The surface this nanobody covers on its target, a DUF4286 domain-containing protein from Bacteroidota, is a stretch of beta sheet bordered by loops and helices.

Target sequence: MILYNVTVNVESGVLEDWLNWMKSHHIPEIMSTGCFEEYKILRLINEDPEAQGQTFAVQYYAKSMGLVNDYLQNHAPAIAQKHIQRYMNRCVSFRTVLEEI

Starting nanobody: DVQLVESGGGLVQPGGSLRLSCAASGFTSGGPVMGWFRQAPGKEREFIGAIILRLNMIWYAYSEKGRFTISRDNSKNTLYLQMNSLRPEDTAVYYCAAGSFGSVLASDWDYWGQGTLVTVSS

Structure prediction before any mutation:
């Protein structure tokens, strides 16, 4: 399995909206592409005391790197743009791609 | 207007050290994800490392482990790259990047500085 992992920090002022929108719209749209078998959303609980907002790992599991590449090339520009336009810099993230070993 | 301004490049001898700065402005909230890339002549931009400023969460390219250090000042929107034990192979234009989204891929970043040249030569 290949893991498409997004570490995202969410400002407190948009947190409730972000969680609702992620669950009701954004994650379902990503899953509907057929590139991923399952997802997890995890909250970081051992944070630096000076960290602002809340931090999550949103993880999408794909059967192959080819499927992750298909998502990134053919779907992500439109889908990710919706998240960027909705939250701007109130959410910031860094993506990594990992392999189960 | 988002602007990124790199500074601190120059000529340095092999084995020397150099600190690059990237000043970011025009962001409206608690700071972007920021990163450093470099581009040697005839090559693609190569990822060096990145930070989510408001978390102090840092990622480094494996090849630069131990020689380069990413840090920030108290203003949250100023990024540094400390480069130690410099080699001729480190000669490149060094770019700062920023956005609300980043990765090891240069194409994922929305905003770029103009770059600062680092030359490592005796």
């Amino acid at each position: 399995m290949i893991l498409y992992n997004v570490t995202v920090n969410v400002e407190s002022g948009v947190l409730e909206d972000w969680l609702n929108w992620m669950k009701s719209h954004h994650i379902p749209e990503i899953m509907s592409t057929g590139c991923f078998e399952e997802y997890k959303i995890l909250r970081l609980i051992n944070e630096d005391p000076e960290a602002q907002g809340q931090t999550f790992a949103v993880q999408y599991y794909a059967k192959s790197m080819g499927l992750v590449n298909d998502y990134l090339q053919n779907h992500a520009p439109a889908i990710a743009q919706k998240h960027i336009q909705r939250y701007m810099n109130r959410c910031v993230s860094f993506r990594t791609v990992l392999e189960e070993i | 207007d988002v602007q990124l301004v790199e500074s601190g490049g120059g000529l340095v001898q092999p084995g020397g050290s150099l600190r690059l700065s990237c000043a970011a402005s025009g962001f409206t909230s608690g700071g972007p994800v920021m990163g450093w890339f470099r581009q040697a002549p005839g090559k693609e931009r190569e990822f060096i490392g990145a930070i989510i400023l408001r978390l102090n969460m840092i990622w480094y390219a494996y090849s630069e482990k131990g020689r380069f250090t990413i840090s920030r000042d108290n203003s949250k929107n100023t990024l540094y790259l400390q480069m130690n034990s410099l080699r001729p192979e480190d000669t490149a234009v060094y770019y700062c990047a920023a956005g609300s989204f980043g990765s090891v891929l240069a194409s994922d970043w929305d905003y770029w500085g103009q770059g600062t040249l680092v030359t490592v030569s005796s």

Residues are numbered sequentially along each chain, not by an antibody scheme. Every structure and every effect on binding here is computed, not measured. Each trial makes its replacements in the current lead, the best design so far, beginning with the starting nanobody.

## Trial 1: T28Y+G102W

Would T28Y+G102W disrupt binding to the target?

Result: Yes, predicted binding suffers. In the current lead, G102 in the binder's CDR3 loop makes backbone-to-backbone hydrogen bonds with target S93 and R95, while T28 in CDR1 only grazes target N89. The variant has no reliable pose. Tryptophan may be too bulky where the backbones meet, though the two replacements cannot be judged separately.

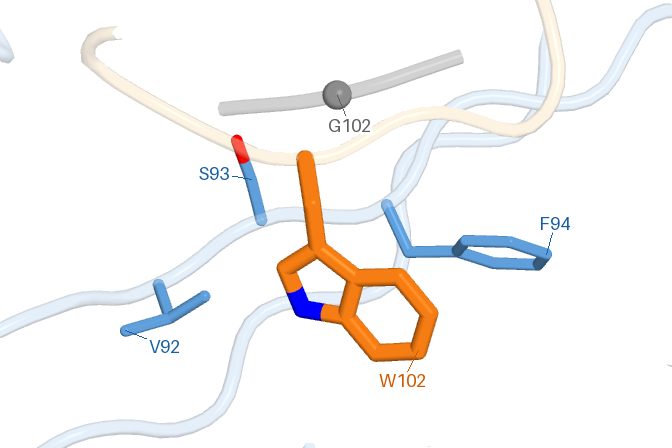
G102W beside target V92, S93 and F94, with the old side chain gray, the new one orange and target residues blue. Only one of the repeated predictions is pictured each time, with dashes for its possible hydrogen bonds; only those that persist from model to model count as bonds in the text.

## Trial 2: W109Y

Would W109Y make the nanobody bind any differently from the current lead?

Result: Yes, it is predicted to bind more weakly. W109 in CDR3 rests against target F94, and with tyrosine there the complex cannot be modelled with confidence. The smaller ring probably covers that hydrophobic side chain less well.

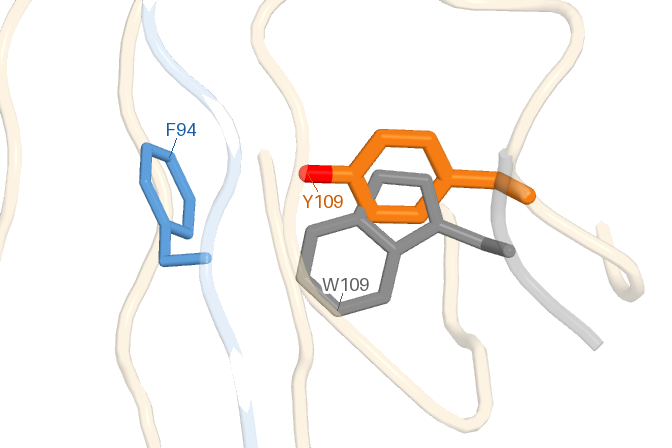
W109Y next to target F94.

## Trial 3: A50L+G102R

Say the bar is binding at least as well as the current lead. Does A50L+G102R clear it?

Result: No, its predicted binding falls short. A50 in CDR2 lies against target F94, and binder G102 pairs with the backbone on either side of that residue. No convincing pose emerges with both enlarged, which suggests crowding at one position or both.

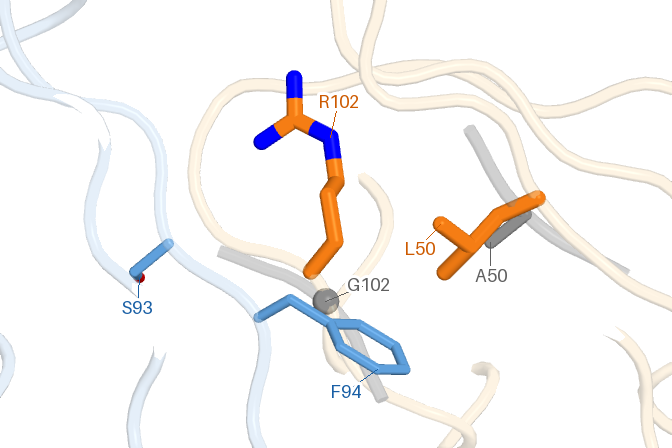
A50L+G102R near target S93 and F94.

## Trial 4: L55F+F101W

How does binding shift, if at all, with L55F+F101W?

Result: Predicted binding shifts downward. L55 in CDR2 touches target N9 and T55, while F101 in CDR3 lies over target S93 and R95. Larger rings offer more hydrophobic surface but need room, which may be lacking here. The variant's placement is too uncertain to tell.

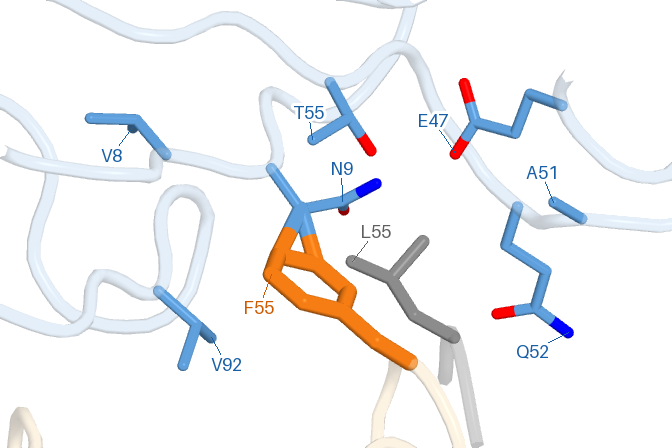
L55F among target N9, A51, T55 and their neighbours.

## Trial 5: F101Q+W109Y

Would F101Q+W109Y upset binding?

Result: No, predicted binding looks about the same, and the current lead stays. Binder Q101 only brushes target I84, S93 and R95, and binder Y109 hardly reaches target F94, where the original rings sat firmly. Binder I52 also loses its contact with target S93. Since W109Y alone does worse, F101Q appears to compensate, although these thinner contacts do not show how.

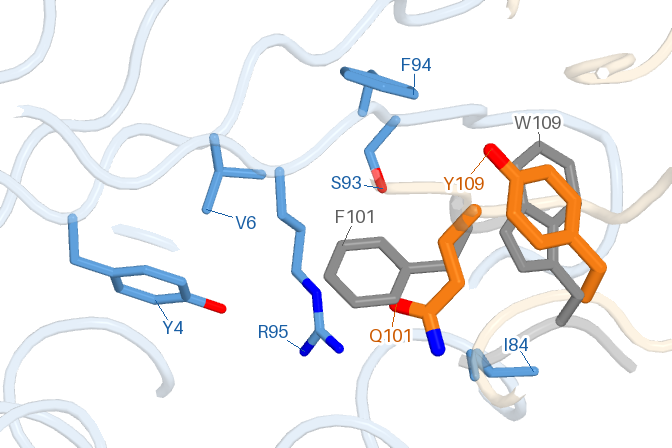
F101Q+W109Y with target residues including I84, S93, F94 and R95.

## Trial 6: S29D+W59N

Would S29D+W59N change how tightly the nanobody holds its target?

Result: Yes, the modelled hold is weaker. W59 in CDR2 covers target T7 and F94, while S29 in CDR1 skims target E11, N89 and R90. The variant settles into no dependable pose. Trading a broad aromatic ring for a small amide is a likely cause, but the new negative charge near target E11 could also contribute.

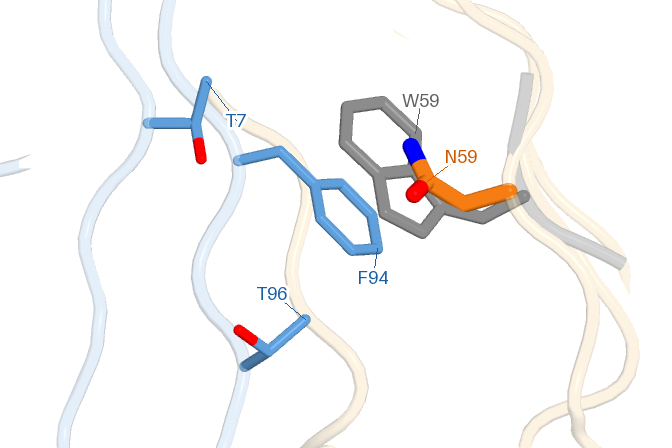
W59N facing target T7, F94 and T96.

## Trial 7: G31M+R54H

Is G31M+R54H at least as good a binder as the current lead?

Result: No, it is predicted to fall short. R54 in CDR2 hydrogen-bonds to target N9, forms a salt bridge with target E11 and leans on target V92, which G31 in CDR1 just reaches. Histidine is shorter and mostly uncharged, and methionine adds bulk. Either could matter, and there is no trustworthy pose to decide between them.

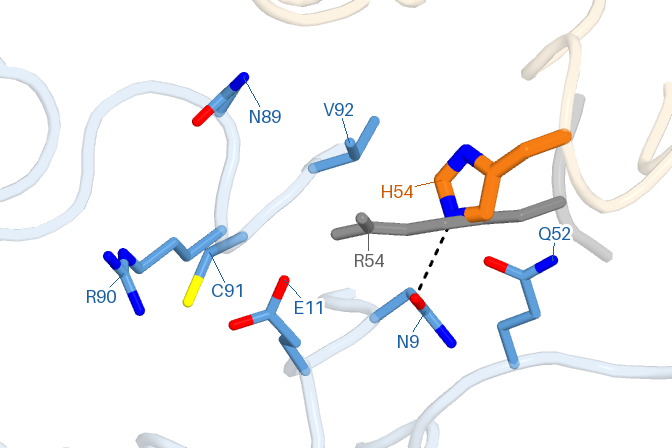
R54H near target N9, E11, V92 and surrounding residues.

## Trial 8: S29H

Which way does binding move, if at all, with S29H?

Result: Computed binding hardly moves, so the replacement is not kept. Histidine turns serine's light touch into packing against target N89 and R90, and binder S100 gains a hydrogen bond to target N89. Polar contacts like these may do little more than repay the cost of displacing water.

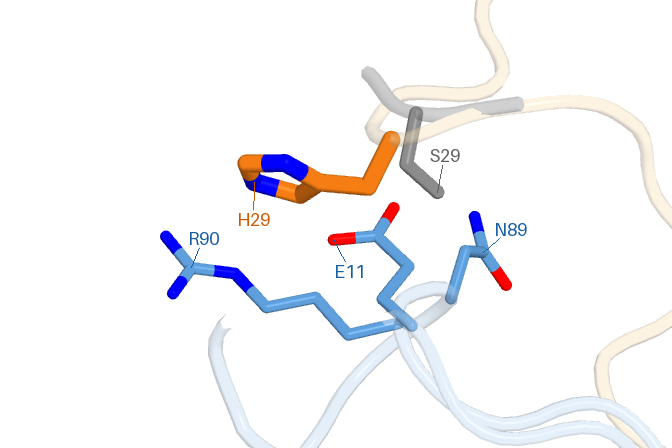
S29H beside target E11, N89 and R90.

## Trial 9: F27Y+F101Y

Would F27Y+F101Y interfere with binding?

Result: Yes, binding is expected to weaken. Each replacement adds just a hydroxyl group, yet the nanobody can no longer be placed confidently. F27 in CDR1 has no lasting target contact, whereas binder F101 meets target S93 and R95. The cost could arise at the interface or within the nanobody.

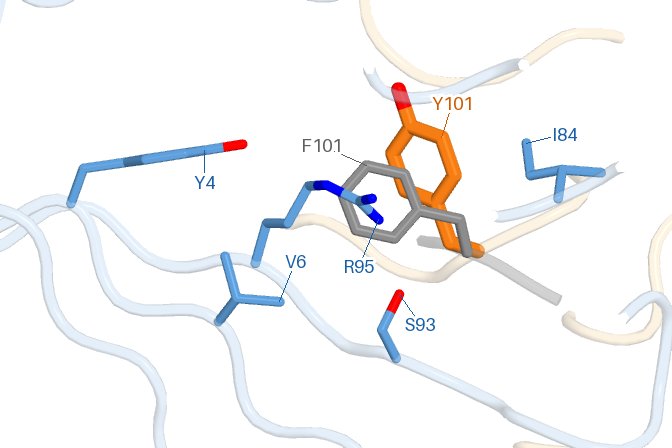
F101Y with target residues including I84, S93 and R95.

## Trial 10: F27P

Would the F27P variant bind any differently from the current lead?

Result: Yes, more weakly, according to the prediction. Binder F27 makes no consistent contact with the target and the variant has no clear pose, so contacts do not explain the loss. The phenylalanine may help support the shape of CDR1.

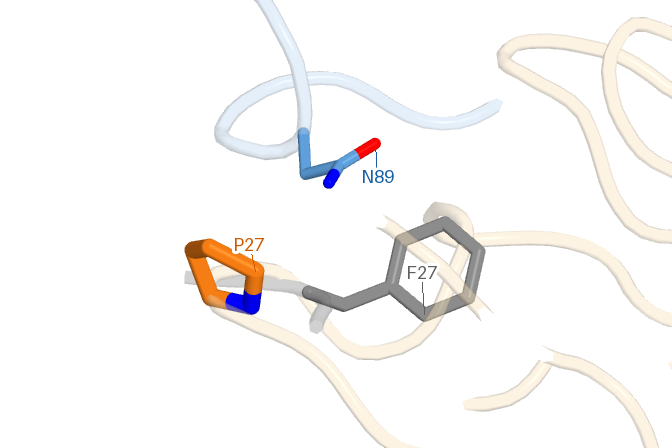
F27P laid onto the earlier design's pose, with target N89.

## Trial 11: S100R+S103R

Does S100R+S103R measure up to the current lead?

Result: No, its modelled binding is poorer. In CDR3, S100 shares a backbone hydrogen bond with target S93, and S103 sits against target R95. The variant yields no credible complex. Two long, positive side chains may be hard to fit here, especially beside the target's own arginine.

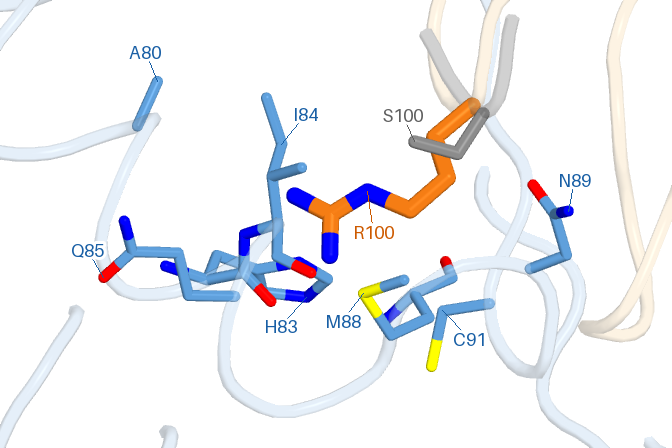
S100R laid onto the earlier design's pose, near target H83, I84, M88 and N89.

## Trial 12: S100V+F101Q

What shift in binding, if any, comes with S100V+F101Q?

Result: Predicted binding shifts upward, and this variant becomes the current lead. Binder V100 keeps serine's backbone hydrogen bond to target S93 and adds packing against target I84 and N89. Binder Q101 also meets target I84, whereas phenylalanine lay over target S93 and R95. Valine suits an extended backbone and a hydrophobic neighbour, which may explain the gain, but it is not tested alone.

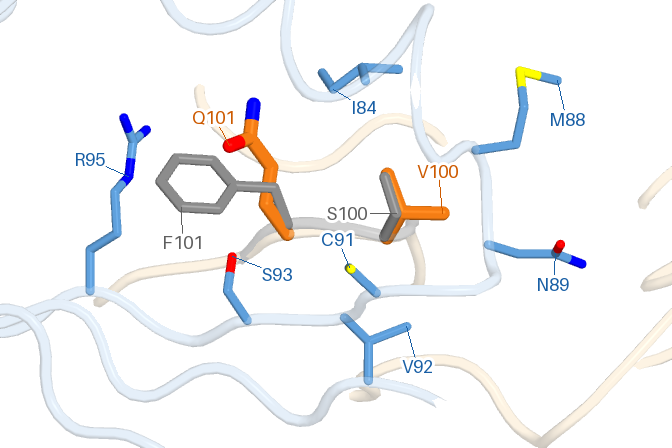
S100V+F101Q with target residues including I84, N89, S93 and R95.

## Trial 13: V33T

Would V33T disrupt the current lead's binding?

Result: Yes, computed binding declines. V33 in CDR1 lightly touches target V92, S93 and F94. Threonine is nearly the same size and adds a hydrogen bond to the backbone of target S93. Burying its hydroxyl among hydrophobic neighbours may cost more than that bond returns.

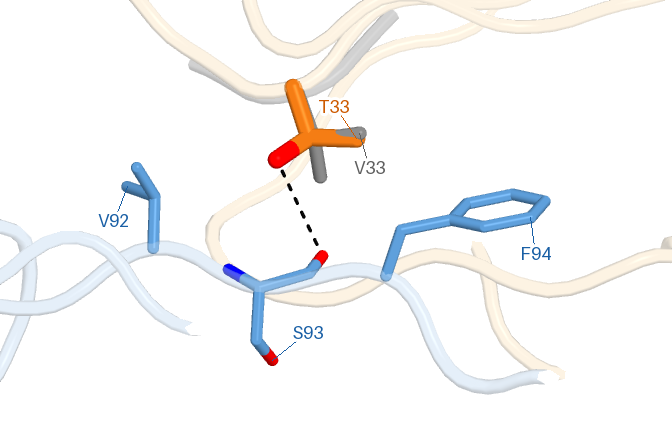
V33T alongside target V92, S93 and F94.

## Trial 14: A50S

Would A50S make any difference to binding?

Result: Yes, the variant is expected to bind more weakly. Serine at binder position 50 still contacts target F94, but binder R54 loses its hydrogen bond to the backbone of target N9. A polar hydroxyl is probably a poorer partner for the phenyl ring than alanine's methyl group.

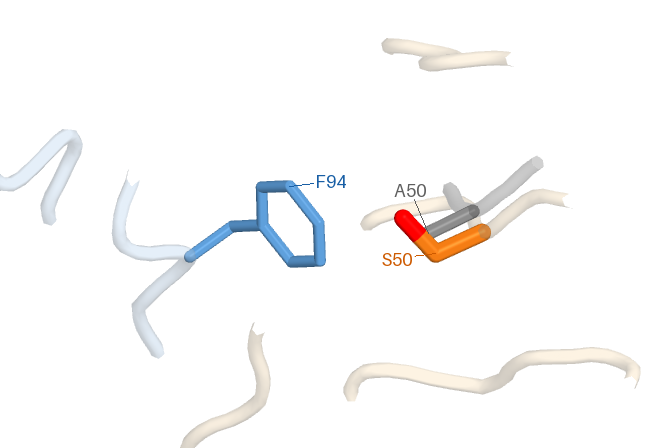
A50S next to target F94.

## Trial 15: V104W

With the current lead as the bar, does V104W clear it?

Result: Yes, it surpasses it in predicted binding and becomes the current lead. V104 in CDR3 only grazes target F94 and R95, whereas tryptophan spreads across target R95, T96 and V97 and reaches L72 on a target helix. The added buried surface seems to outweigh the loss of the hydrogen bond from binder R54 to the backbone of target N9.

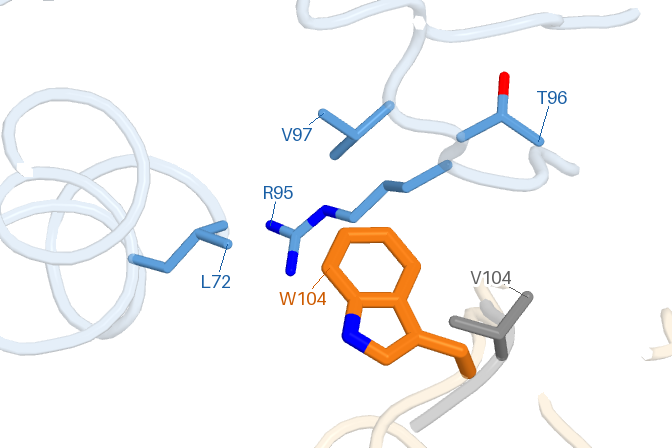
V104W with target L72, R95, T96 and V97.

## Trial 16: R54K+L55I

How does binding respond, if at all, to R54K+L55I?

Result: Modelled binding rises, and both replacements join the current lead. Binder K54 still rests on target N9, but gives up arginine's hydrogen bonds to target N9 and N89 and its contact with target V92. At binder position 55, leucine's contact with target N9 gives way to isoleucine's with target A51 and T55. A better fit for this part of CDR2 may offset the lost bonds, though neither replacement can take sole credit.

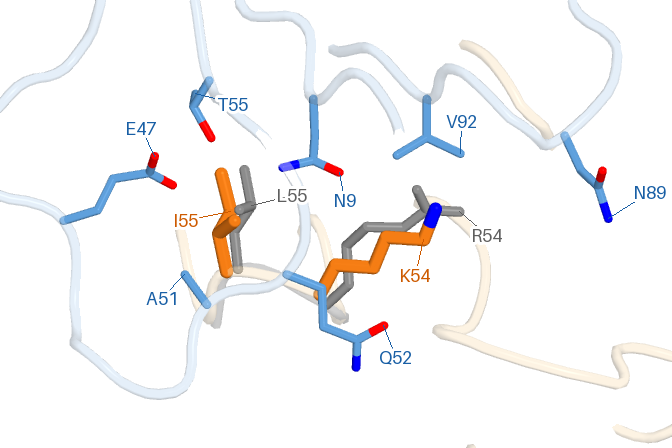
R54K+L55I among target residues including N9, A51, T55 and V92.

## Trial 17: G30Q+G102I

Would G30Q+G102I harm binding?

Result: Yes, predicted binding drops sharply. In CDR1, a faint contact between G30 and target Q52 is exchanged for glutamine's hydrogen bond to target E11 and packing against target E11 and N89. Binder I102 keeps the backbone hydrogen bonds and presses on target F94.

Elsewhere, binder V33 and Q101 gain contacts, but binder I52, V100 and W109 lose theirs with target S93, I84 and F94, respectively. The isoleucine may be wedging the surfaces apart, although G30Q could share the blame.

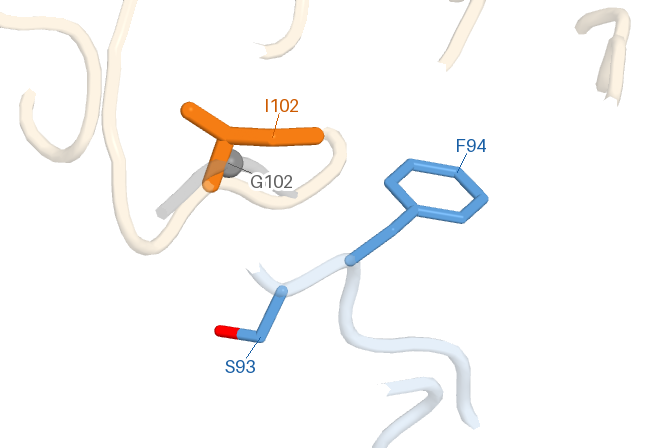
G102I beside target S93 and F94.

## Trial 18: V33Y+I52A

Would V33Y+I52A bind any differently from the current lead?

Result: Yes, it is predicted to bind far more weakly. I52 in CDR2 lies against target S93 and F94, and binder V33 brushes the same strand. No reliable pose is found for the variant. Alanine may leave a gap, tyrosine may collide with the strand, or both.

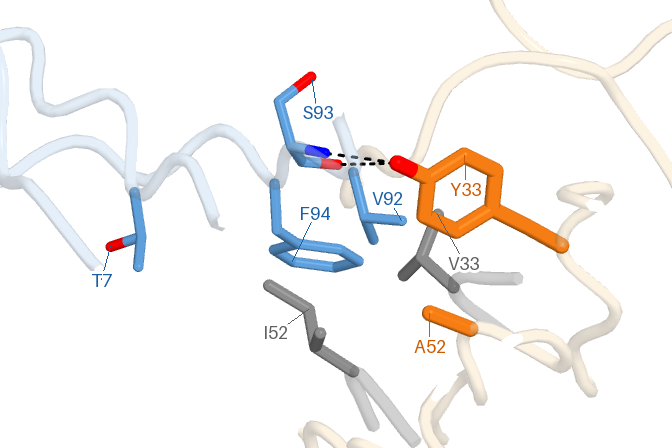
V33Y+I52A near target T7, V92, S93 and F94.

## The best design and what the target wants

The best design of the series carries R54K+L55I+S100V+F101Q+V104W. Its predicted binding is far better than the starting nanobody's, and its interface is modelled with moderate confidence.

Final sequence: DVQLVESGGGLVQPGGSLRLSCAASGFTSGGPVMGWFRQAPGKEREFIGAIILKINMIWYAYSEKGRFTISRDNSKNTLYLQMNSLRPEDTAVYYCAAGVQGSWLASDWDYWGQGTLVTVSS

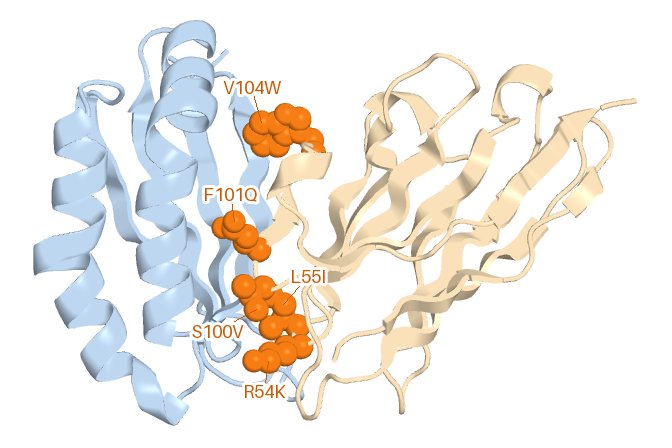
The whole final complex, with the target pale blue, the binder pale orange and side chains that differ from the start as orange spheres.

The predictions favor a binder that pairs with the target's backbone at S93 and R95 and surrounds target F94 with hydrophobic side chains. Binder V100 and G102 supply the pairing, while binder F47, A50, I52, W59 and W109 enclose the ring. In this core, they favor keeping the binder's glycine at 102, alanine at 50, valine at 33, isoleucine at 52 and tryptophans at 59 and 109.

The predicted gains lie around that core. The clearest is a large aromatic side chain at binder position 104, reaching target L72 and V97. The others come as pairs: binder V100 with Q101 near target I84 and R95, and binder K54 with I55 against target N9, A51 and T55.

The predictions argue against polar side chains at binder positions 33 and 50, and against proline at 27. Less certainly, because the evidence comes from paired replacements, they discourage bulk at binder positions 33, 50 and 102, larger rings at 101, and arginines at 100 and 103. An extra hydrogen bond is no guarantee of better predicted binding: the favored designs extend their packing while leaving the core intact.